# Side-chain substitutions in a minibinder against integration host factor subunit alpha

A phenylalanine presents its ring from a helix of integration host factor subunit alpha, part of a bacterial DNA-bending protein. Leucines and valines surround it, with charged residues nearby, and together they form the site for a 94-residue helical minibinder.

Target sequence: MAGTGKTVTRVDLCEAVYQKVGLSRTESSAFVELVLKEITDCLERGETVKLSSFGSFMVRKKGQRIGRNPKTGTEVPISPRRVMVFKPSAILKQRINGQQANGKMNGESAPSEFSAETE

Starting binder sequence: DESYVQKAQRDATAALREAERLLAEATGLSRRERRFAERVVRILRRVLRRLKASAEREGPGTNDPDLVIFFLLVRALAVPLQNRIRRIEREAAQ

This is the structural model for those sequences.
């Protein structure tokens, strides 16, 4: 039961930072909070958060369109929506499938792939 | 050859150093904005110090994916802070 089927929570992330990085528990919590806040703020502005070797958090727009009430046939506008999309890097996909990079960065990736995208 | 960890560490270090420079030179930040930026820098500096110590313990060729991810997160917080400071300073100069 433990470990299998478990949903990883914010507390679990804080514990991982505490164990792996060696920050105090208070500092670990503050770091996790900052990471989540910055990702959220960037996406709210419609900006991409690109973390090279991990993936990109992106915002995509769904345009306004016309729906139809199936009972009356009356056309109704459907408001534009924004959706968040996460696109894993090739390296992350390989690791999920048990493949291991041999310690060399993907050199063909431009430095821009390591930038957090902001306004 | 530079490992994933070494590159992530270098990029995170450079990004935090640039945020520190921008903060030190900024004159258009409000008291609240300055306090927030200083808190972010303080946390990131502590995180970065610990990550560097961990990377040193594992050796120069380490491929620990946790270290790579944590260095990337430091950068992912430092660069938006740089951009926020730059935007505020640009607007204050207008």

Nothing here has been assayed; all structures and binding effects are computed predictions.

At the start, the binder's second and third helices meet around that phenylalanine, target F31, while its first helix lies against the target's C-terminal region. Each variant is compared with the baseline, the best design up to that point.

## D11->E

Binder D11, in the first helix, has no steady contact with the target. In the prediction, changing it to glutamate neither helps nor hurts binding.

E11 keeps the charge and adds one methylene group, but still finds no partner. A few contacts rearrange around target V21 and L23, and the baseline keeps D11.

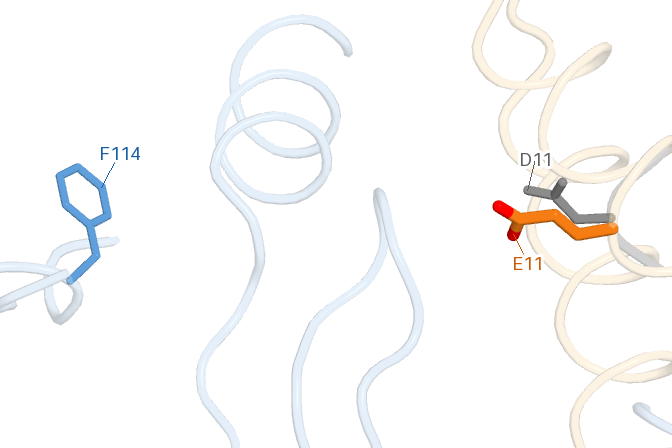
D11->E with target F114, showing the old side chain in gray, the new one in orange and the target in blue. Here and below, any dashes link polar atoms that lie close in one sampled model; the text goes by what most predictions agree on, which may be fewer bonds.

## N63->R

Binder N63 sits in a loop and grazes target Q100 and G103. An arginine here is expected to leave the strength of the complex about unchanged.

The pose shifts, and binder F70 and L73 pick up target F31 and L51, respectively, while binder Y4 loses target I91. R63 itself holds no lasting contact, and the substitution is set aside.

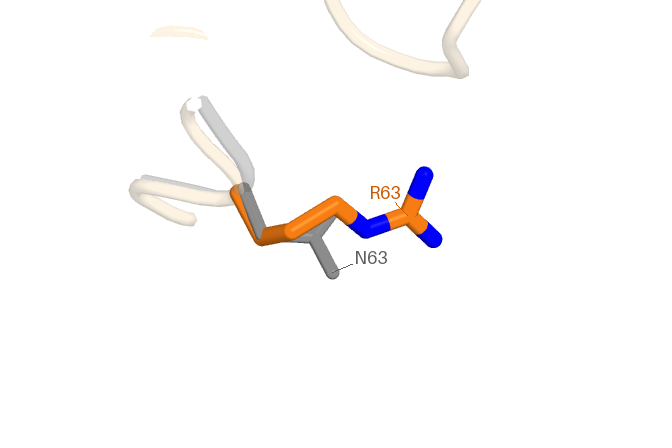
N63->R, with the old binder laid onto the new pose.

## P80->Y

Binder P80, in the third helix, lightly touches target E38 and C42. With tyrosine in its place, the binder is predicted to hold the target more loosely.

No reliable pose emerges. A large aromatic ring may be hard to fit against this target helix, and the baseline retains proline.

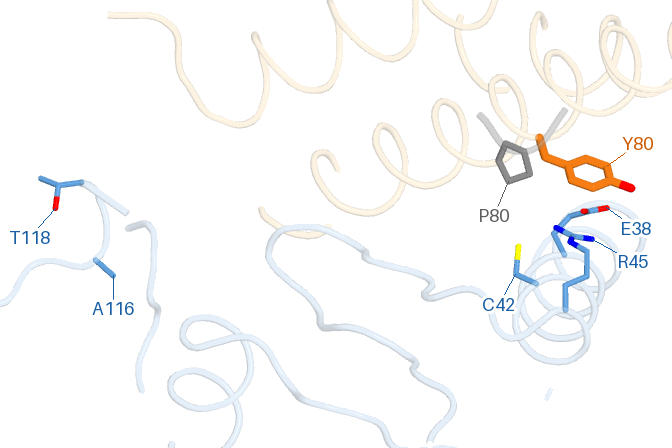
P80->Y with target E38, C42 and R45.

## L77->Q

Binder L77, in the third helix, nestles among target F31, L34, V35 and E38. Carrying L77->Q, the binder is modelled to bind worse than the baseline.

The variant cannot be placed with confidence. Glutamine is close to leucine in size, but its amide needs hydrogen-bond partners that this largely nonpolar patch probably cannot supply. L77 stays.

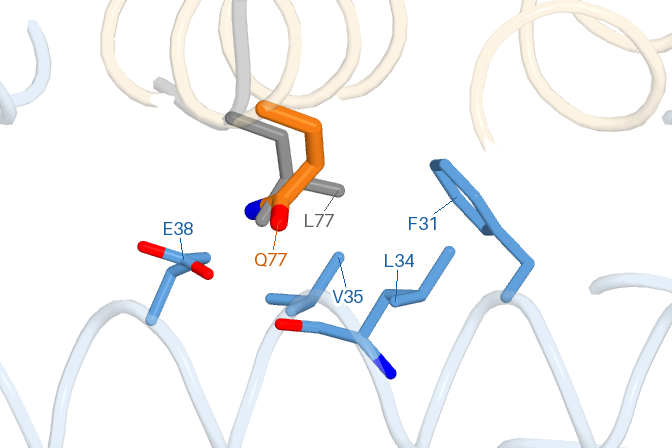
L77->Q with target F31, L34, V35 and E38.

## D66->L

Binder D66, early in the third helix, rests against target K20 and forms a salt bridge with it. Evaluated computationally, the substitution to leucine hurts binding.

The new contacts are uncertain. Leucine cannot pair with the lysine's positive charge, which plausibly accounts for the loss, and D66 is retained.

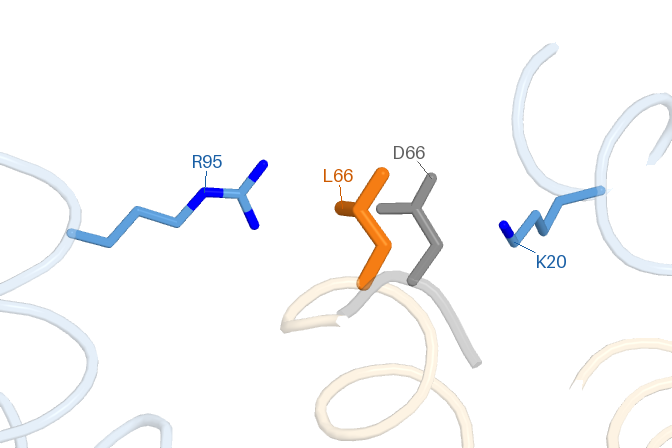
D66->L with target K20 and R95.

## F36->Y

Binder F36, in the second helix, has no consistent target partner. F36->Y is expected to strengthen the complex.

Y36 now lies against target K37, although binder L44 loses target F31. The added hydroxyl may suit this charged edge of the site, while the ring can rest on the lysine's hydrocarbon stem. This variant becomes the baseline.

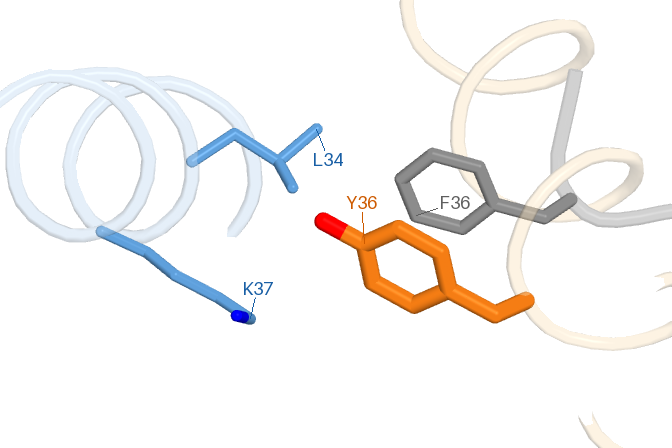
F36->Y with target L34 and K37.

## L73->E

In this baseline, binder L73 in the third helix contacts target F31, V35 and L51. With glutamate there, predicted binding is far looser.

No dependable pose is found. All three neighbors are hydrophobic, so the likely cost is stripping water from a carboxylate without providing a countercharge. The baseline keeps leucine.

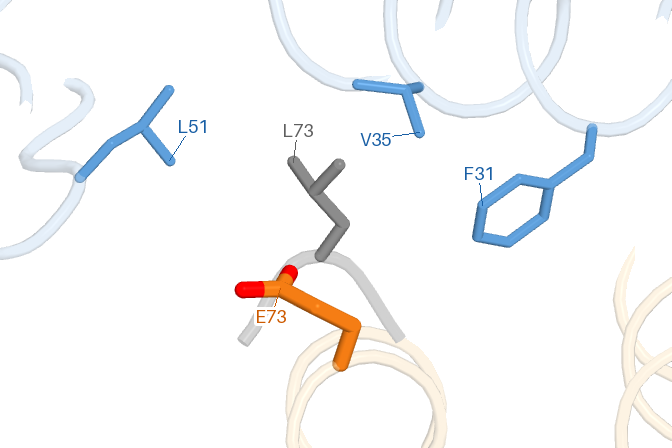
L73->E with target F31, V35 and L51.

## R87->Q

Binder R87, late in the third helix, lies close to the similarly charged target R45. Carrying R87->Q, the binder is predicted to bind like the baseline.

Q87 removes the close pair of positive charges but makes no steady contact of its own. Any repulsion may already be screened by water. R87 remains.

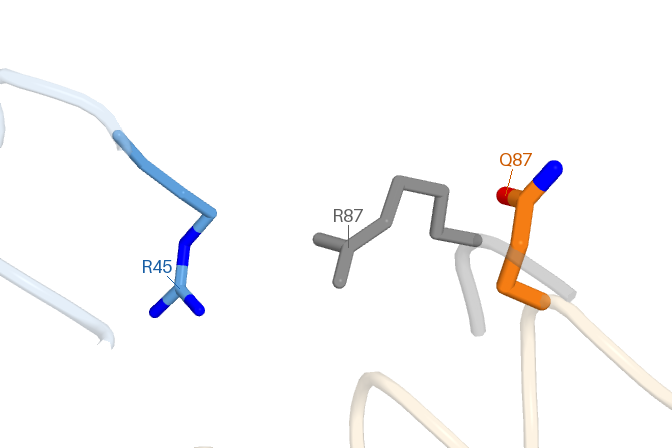
R87->Q with target R45.

## A76->N

Binder A76, in the third helix, only brushes target L51. Asparagine at this position neither improves nor impairs computed binding.

The longer side chain does settle against target L51, but a polar amide probably gains little from touching a leucine. The substitution is not carried forward.

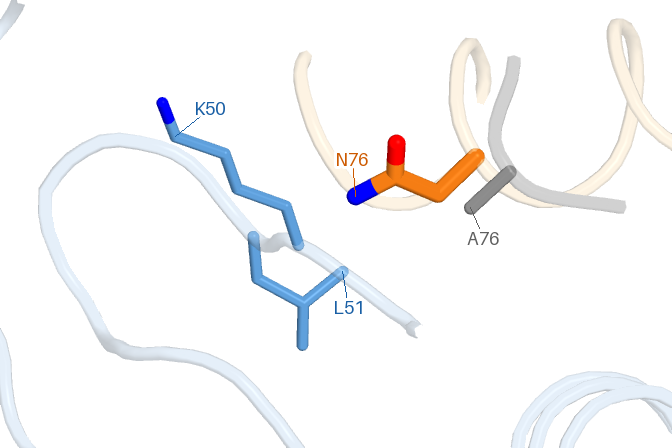
A76->N with target K50 and L51.

## V74->D and L77->F

Two residues of the binder's third helix change together: V74, which has no steady target contact, and L77, which touches target F31, L34, V35 and E38. The pair is expected to weaken the complex greatly.

The resulting pose is too uncertain to interpret. Phenylalanine might crowd the patch that leucine fits, and aspartate might destabilize the binder's helix, but their effects cannot be separated. Neither is kept.

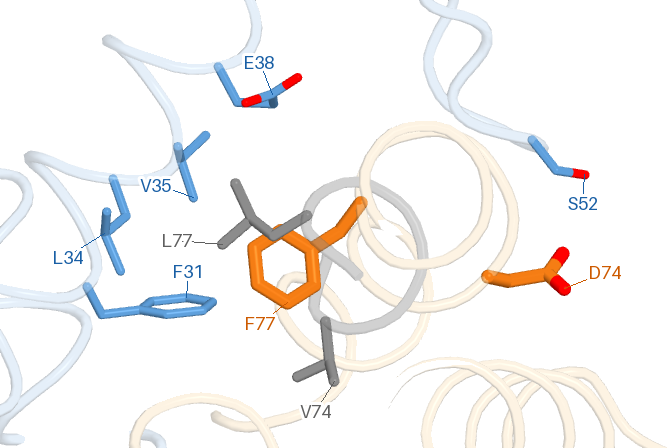
V74->D and L77->F laid onto the earlier pose, with target F31, L34, V35, E38 and S52.

## P80->A

Binder P80 now rests on target C42. With alanine instead, the binder is predicted to grip the target far more tightly.

The pose shifts and A80 meets target E38. Binder R87 comes to lie against target R45, while binder L73 loses target F31. Alanine restores a backbone NH and may let the helix settle differently, so the gain could reflect the new pose more than the side chain's own contacts. This variant becomes the baseline.

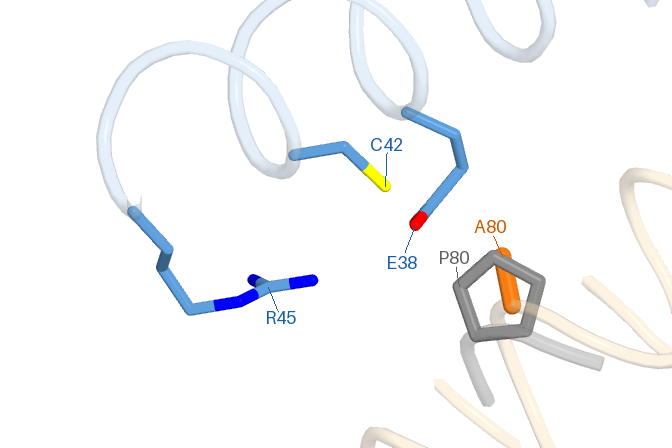
P80->A with target E38, C42 and R45.

## F70->T

Binder F70, in the third helix, spans target K20, V21 and F31. Carrying F70->T, the binder is modelled to bind better than the baseline.

T70 touches target V17, and the pose shifts again. Binder Y4 gains target R95, binder V47 gains target V21, and binder Y36 moves from target K37 to E38, while second-helix contacts with target A30 and L34 are lost. The smaller side chain may allow the helices to seat more comfortably. T70 joins the baseline.

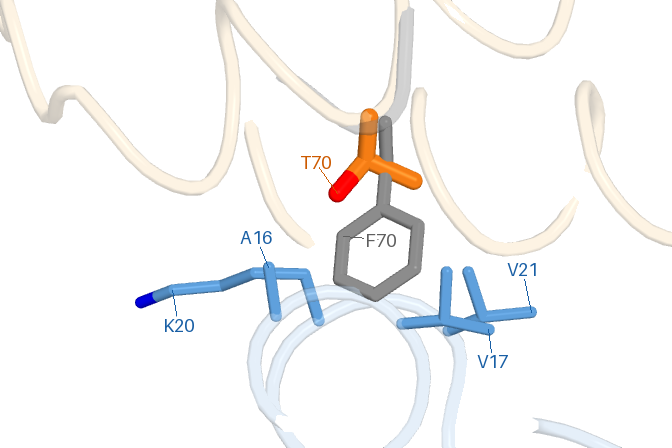
F70->T with target A16, V17, K20 and V21, the old binder laid onto the new pose.

## S54->R

Binder S54, in the second helix, forms a hydrogen bond to the backbone of target K20. Substituting arginine hurts predicted binding.

R54 bonds to the backbone of both target K20 and V21 and leans on V21. However, the pose shifts, and the contacts that binder Y4, Y36 and V47 just gained give way to others at target L34 and K37. Accommodating the long side chain apparently costs more than its local bonds repay. S54 stays.

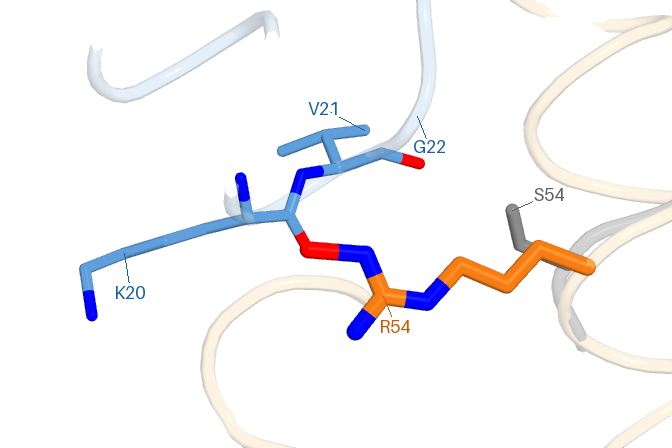
S54->R with target K20, V21 and G22, the old binder laid onto the new pose.

## A80->I

Binder A80 contacts only target E38. A80->I is expected to leave the complex about as stable as before.

I80 reaches target E38, I39, C42 and V49. Target F31 gains binder L44 and L73 but loses binder L77, and target V49 loses binder V79. These exchanges may roughly cancel, and the baseline keeps alanine.

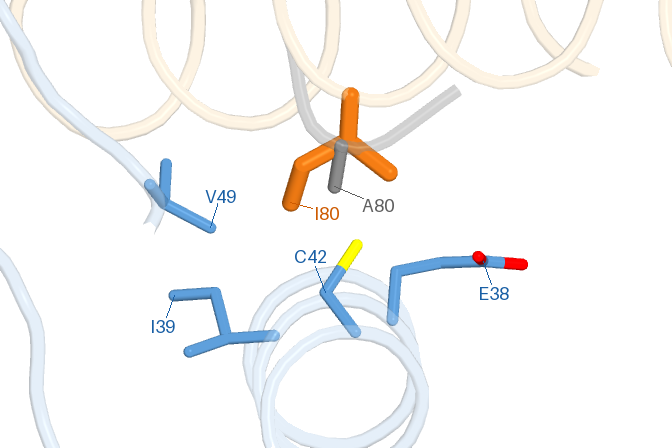
A80->I with target E38, I39, C42 and V49.

## K7->E

Binder K7, in the first helix, makes glancing contact with target S53. With its charge reversed, the binder is predicted to hold the target much as the baseline does.

E7 forms a salt bridge with target R95. Such pairs often yield little when both partners are otherwise well hydrated, which may be the case here. The baseline is unchanged.

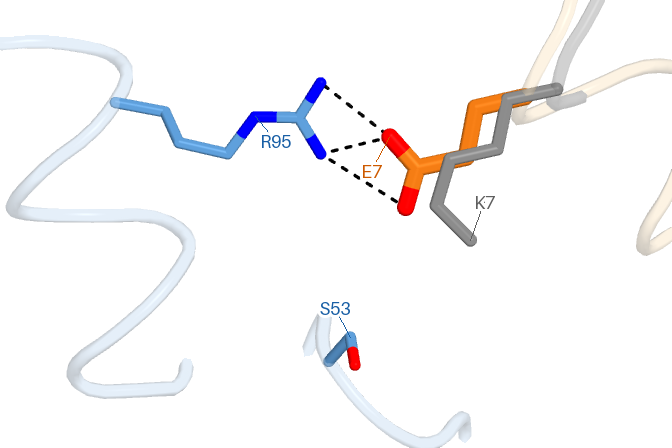
K7->E with target S53 and R95.

## Y4->I

Binder Y4, in the first helix, lies against target R95. Carrying Y4->I, the binder matches the baseline in computed binding.

Binder I4 and K7 both contact target F54, while binder R90 loses its salt bridge to target E47. One set of peripheral contacts seems as good as the other, and Y4 is retained.

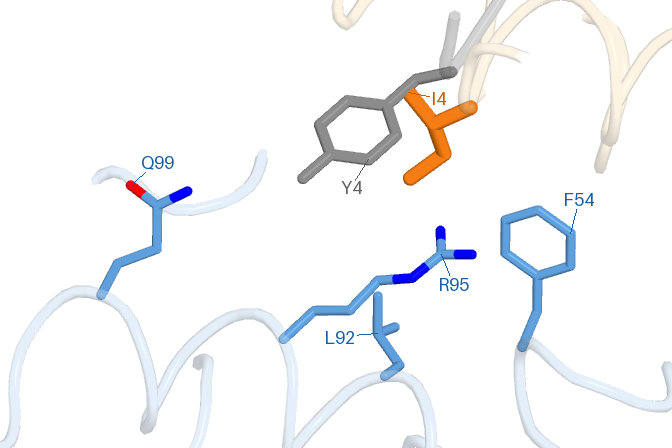
Y4->I with target F54, L92, R95 and Q99.

## K7->E and A80->P

Binder K7 skims target S53, and binder A80 touches target E38. Evaluated together, glutamate at 7 and proline at 80 help predicted binding.

E7 again pairs with target R95, and P80 fits against target E38, I39, C42 and V49. Binder V79 loses target V49, and binder R90 loses its bridge to target E47.

Because K7->E alone makes little difference, proline appears to contribute, either by itself or in concert with E7. Its removal was favorable earlier, but F70->T and the changes of pose have since altered its surroundings, and it now reaches more of the target. Both substitutions enter the baseline.

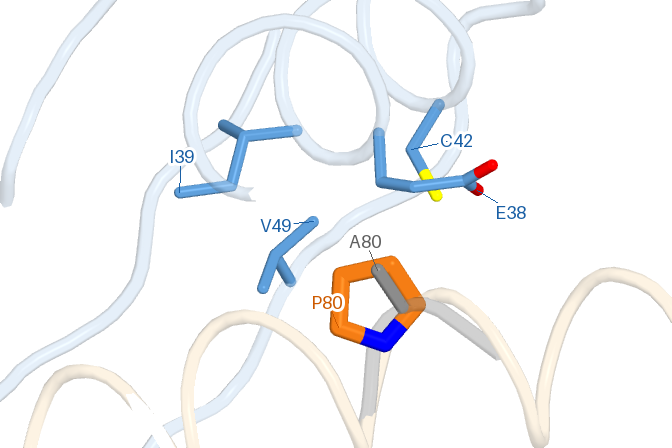
A80->P with target E38, I39, C42 and V49.

## L51->K

The binder's own L51, in the second helix, sits against target K20 and V21. L51->K is expected to weaken the complex severely.

The prediction offers no trustworthy pose. Lysine would bring a positive charge beside target K20 and take a hydrophobic partner from target V21, and either could explain the loss. Leucine is kept.

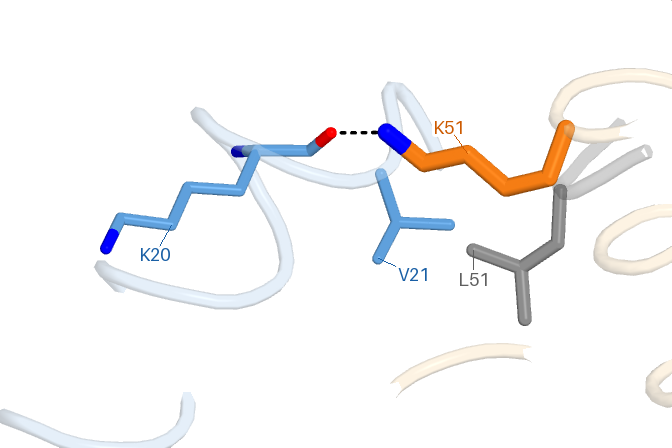
L51->K with target K20 and V21.

## The resulting design and what the target favors

The best design overall is the variant made with K7->E and A80->P. With proline restored, it differs from the start by K7->E, F36->Y and F70->T. It is predicted to bind far better than the starting binder, and its interface is modelled with confidence.

Final binder sequence: DESYVQEAQRDATAALREAERLLAEATGLSRRERRYAERVVRILRRVLRRLKASAEREGPGTNDPDLVITFLLVRALAVPLQNRIRRIEREAAQ

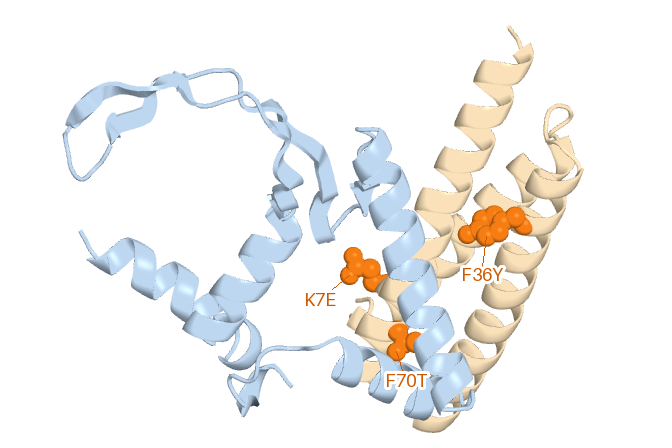
The final complex, with the target in pale blue, the binder in pale orange and side chains that differ from the start as orange spheres.

The predictions favor an aliphatic center. Binder I43, V47 and L77 cover target F31, binder L73 and L77 meet target V35, and binder V47 and L51 cover target V21. Leucine is preferred at binder positions 51, 73 and 77 over the polar or charged replacements tried.

Around this center, they favor polar groups matched to the target's surface. Target K20 is surrounded by binder E58, D64 and D66, the first two forming salt bridges in the final pose, and its backbone accepts a hydrogen bond from the small binder S54. Binder Y36 forms a hydrogen bond to target E38, and threonine is preferred to phenylalanine at binder position 70. Binder R46, R84 and R87 pair with the target's acidic residues, and binder E7 with target R95.

Binder position 80 depends on context, with alanine, isoleucine and proline each accommodated in a suitable setting. The predictions argue against charge in the hydrophobic center, loss of the acid at binder position 66, and bulky arginine at 54 or tyrosine at 80. They favor an added contact only when the interface as a whole gains from it.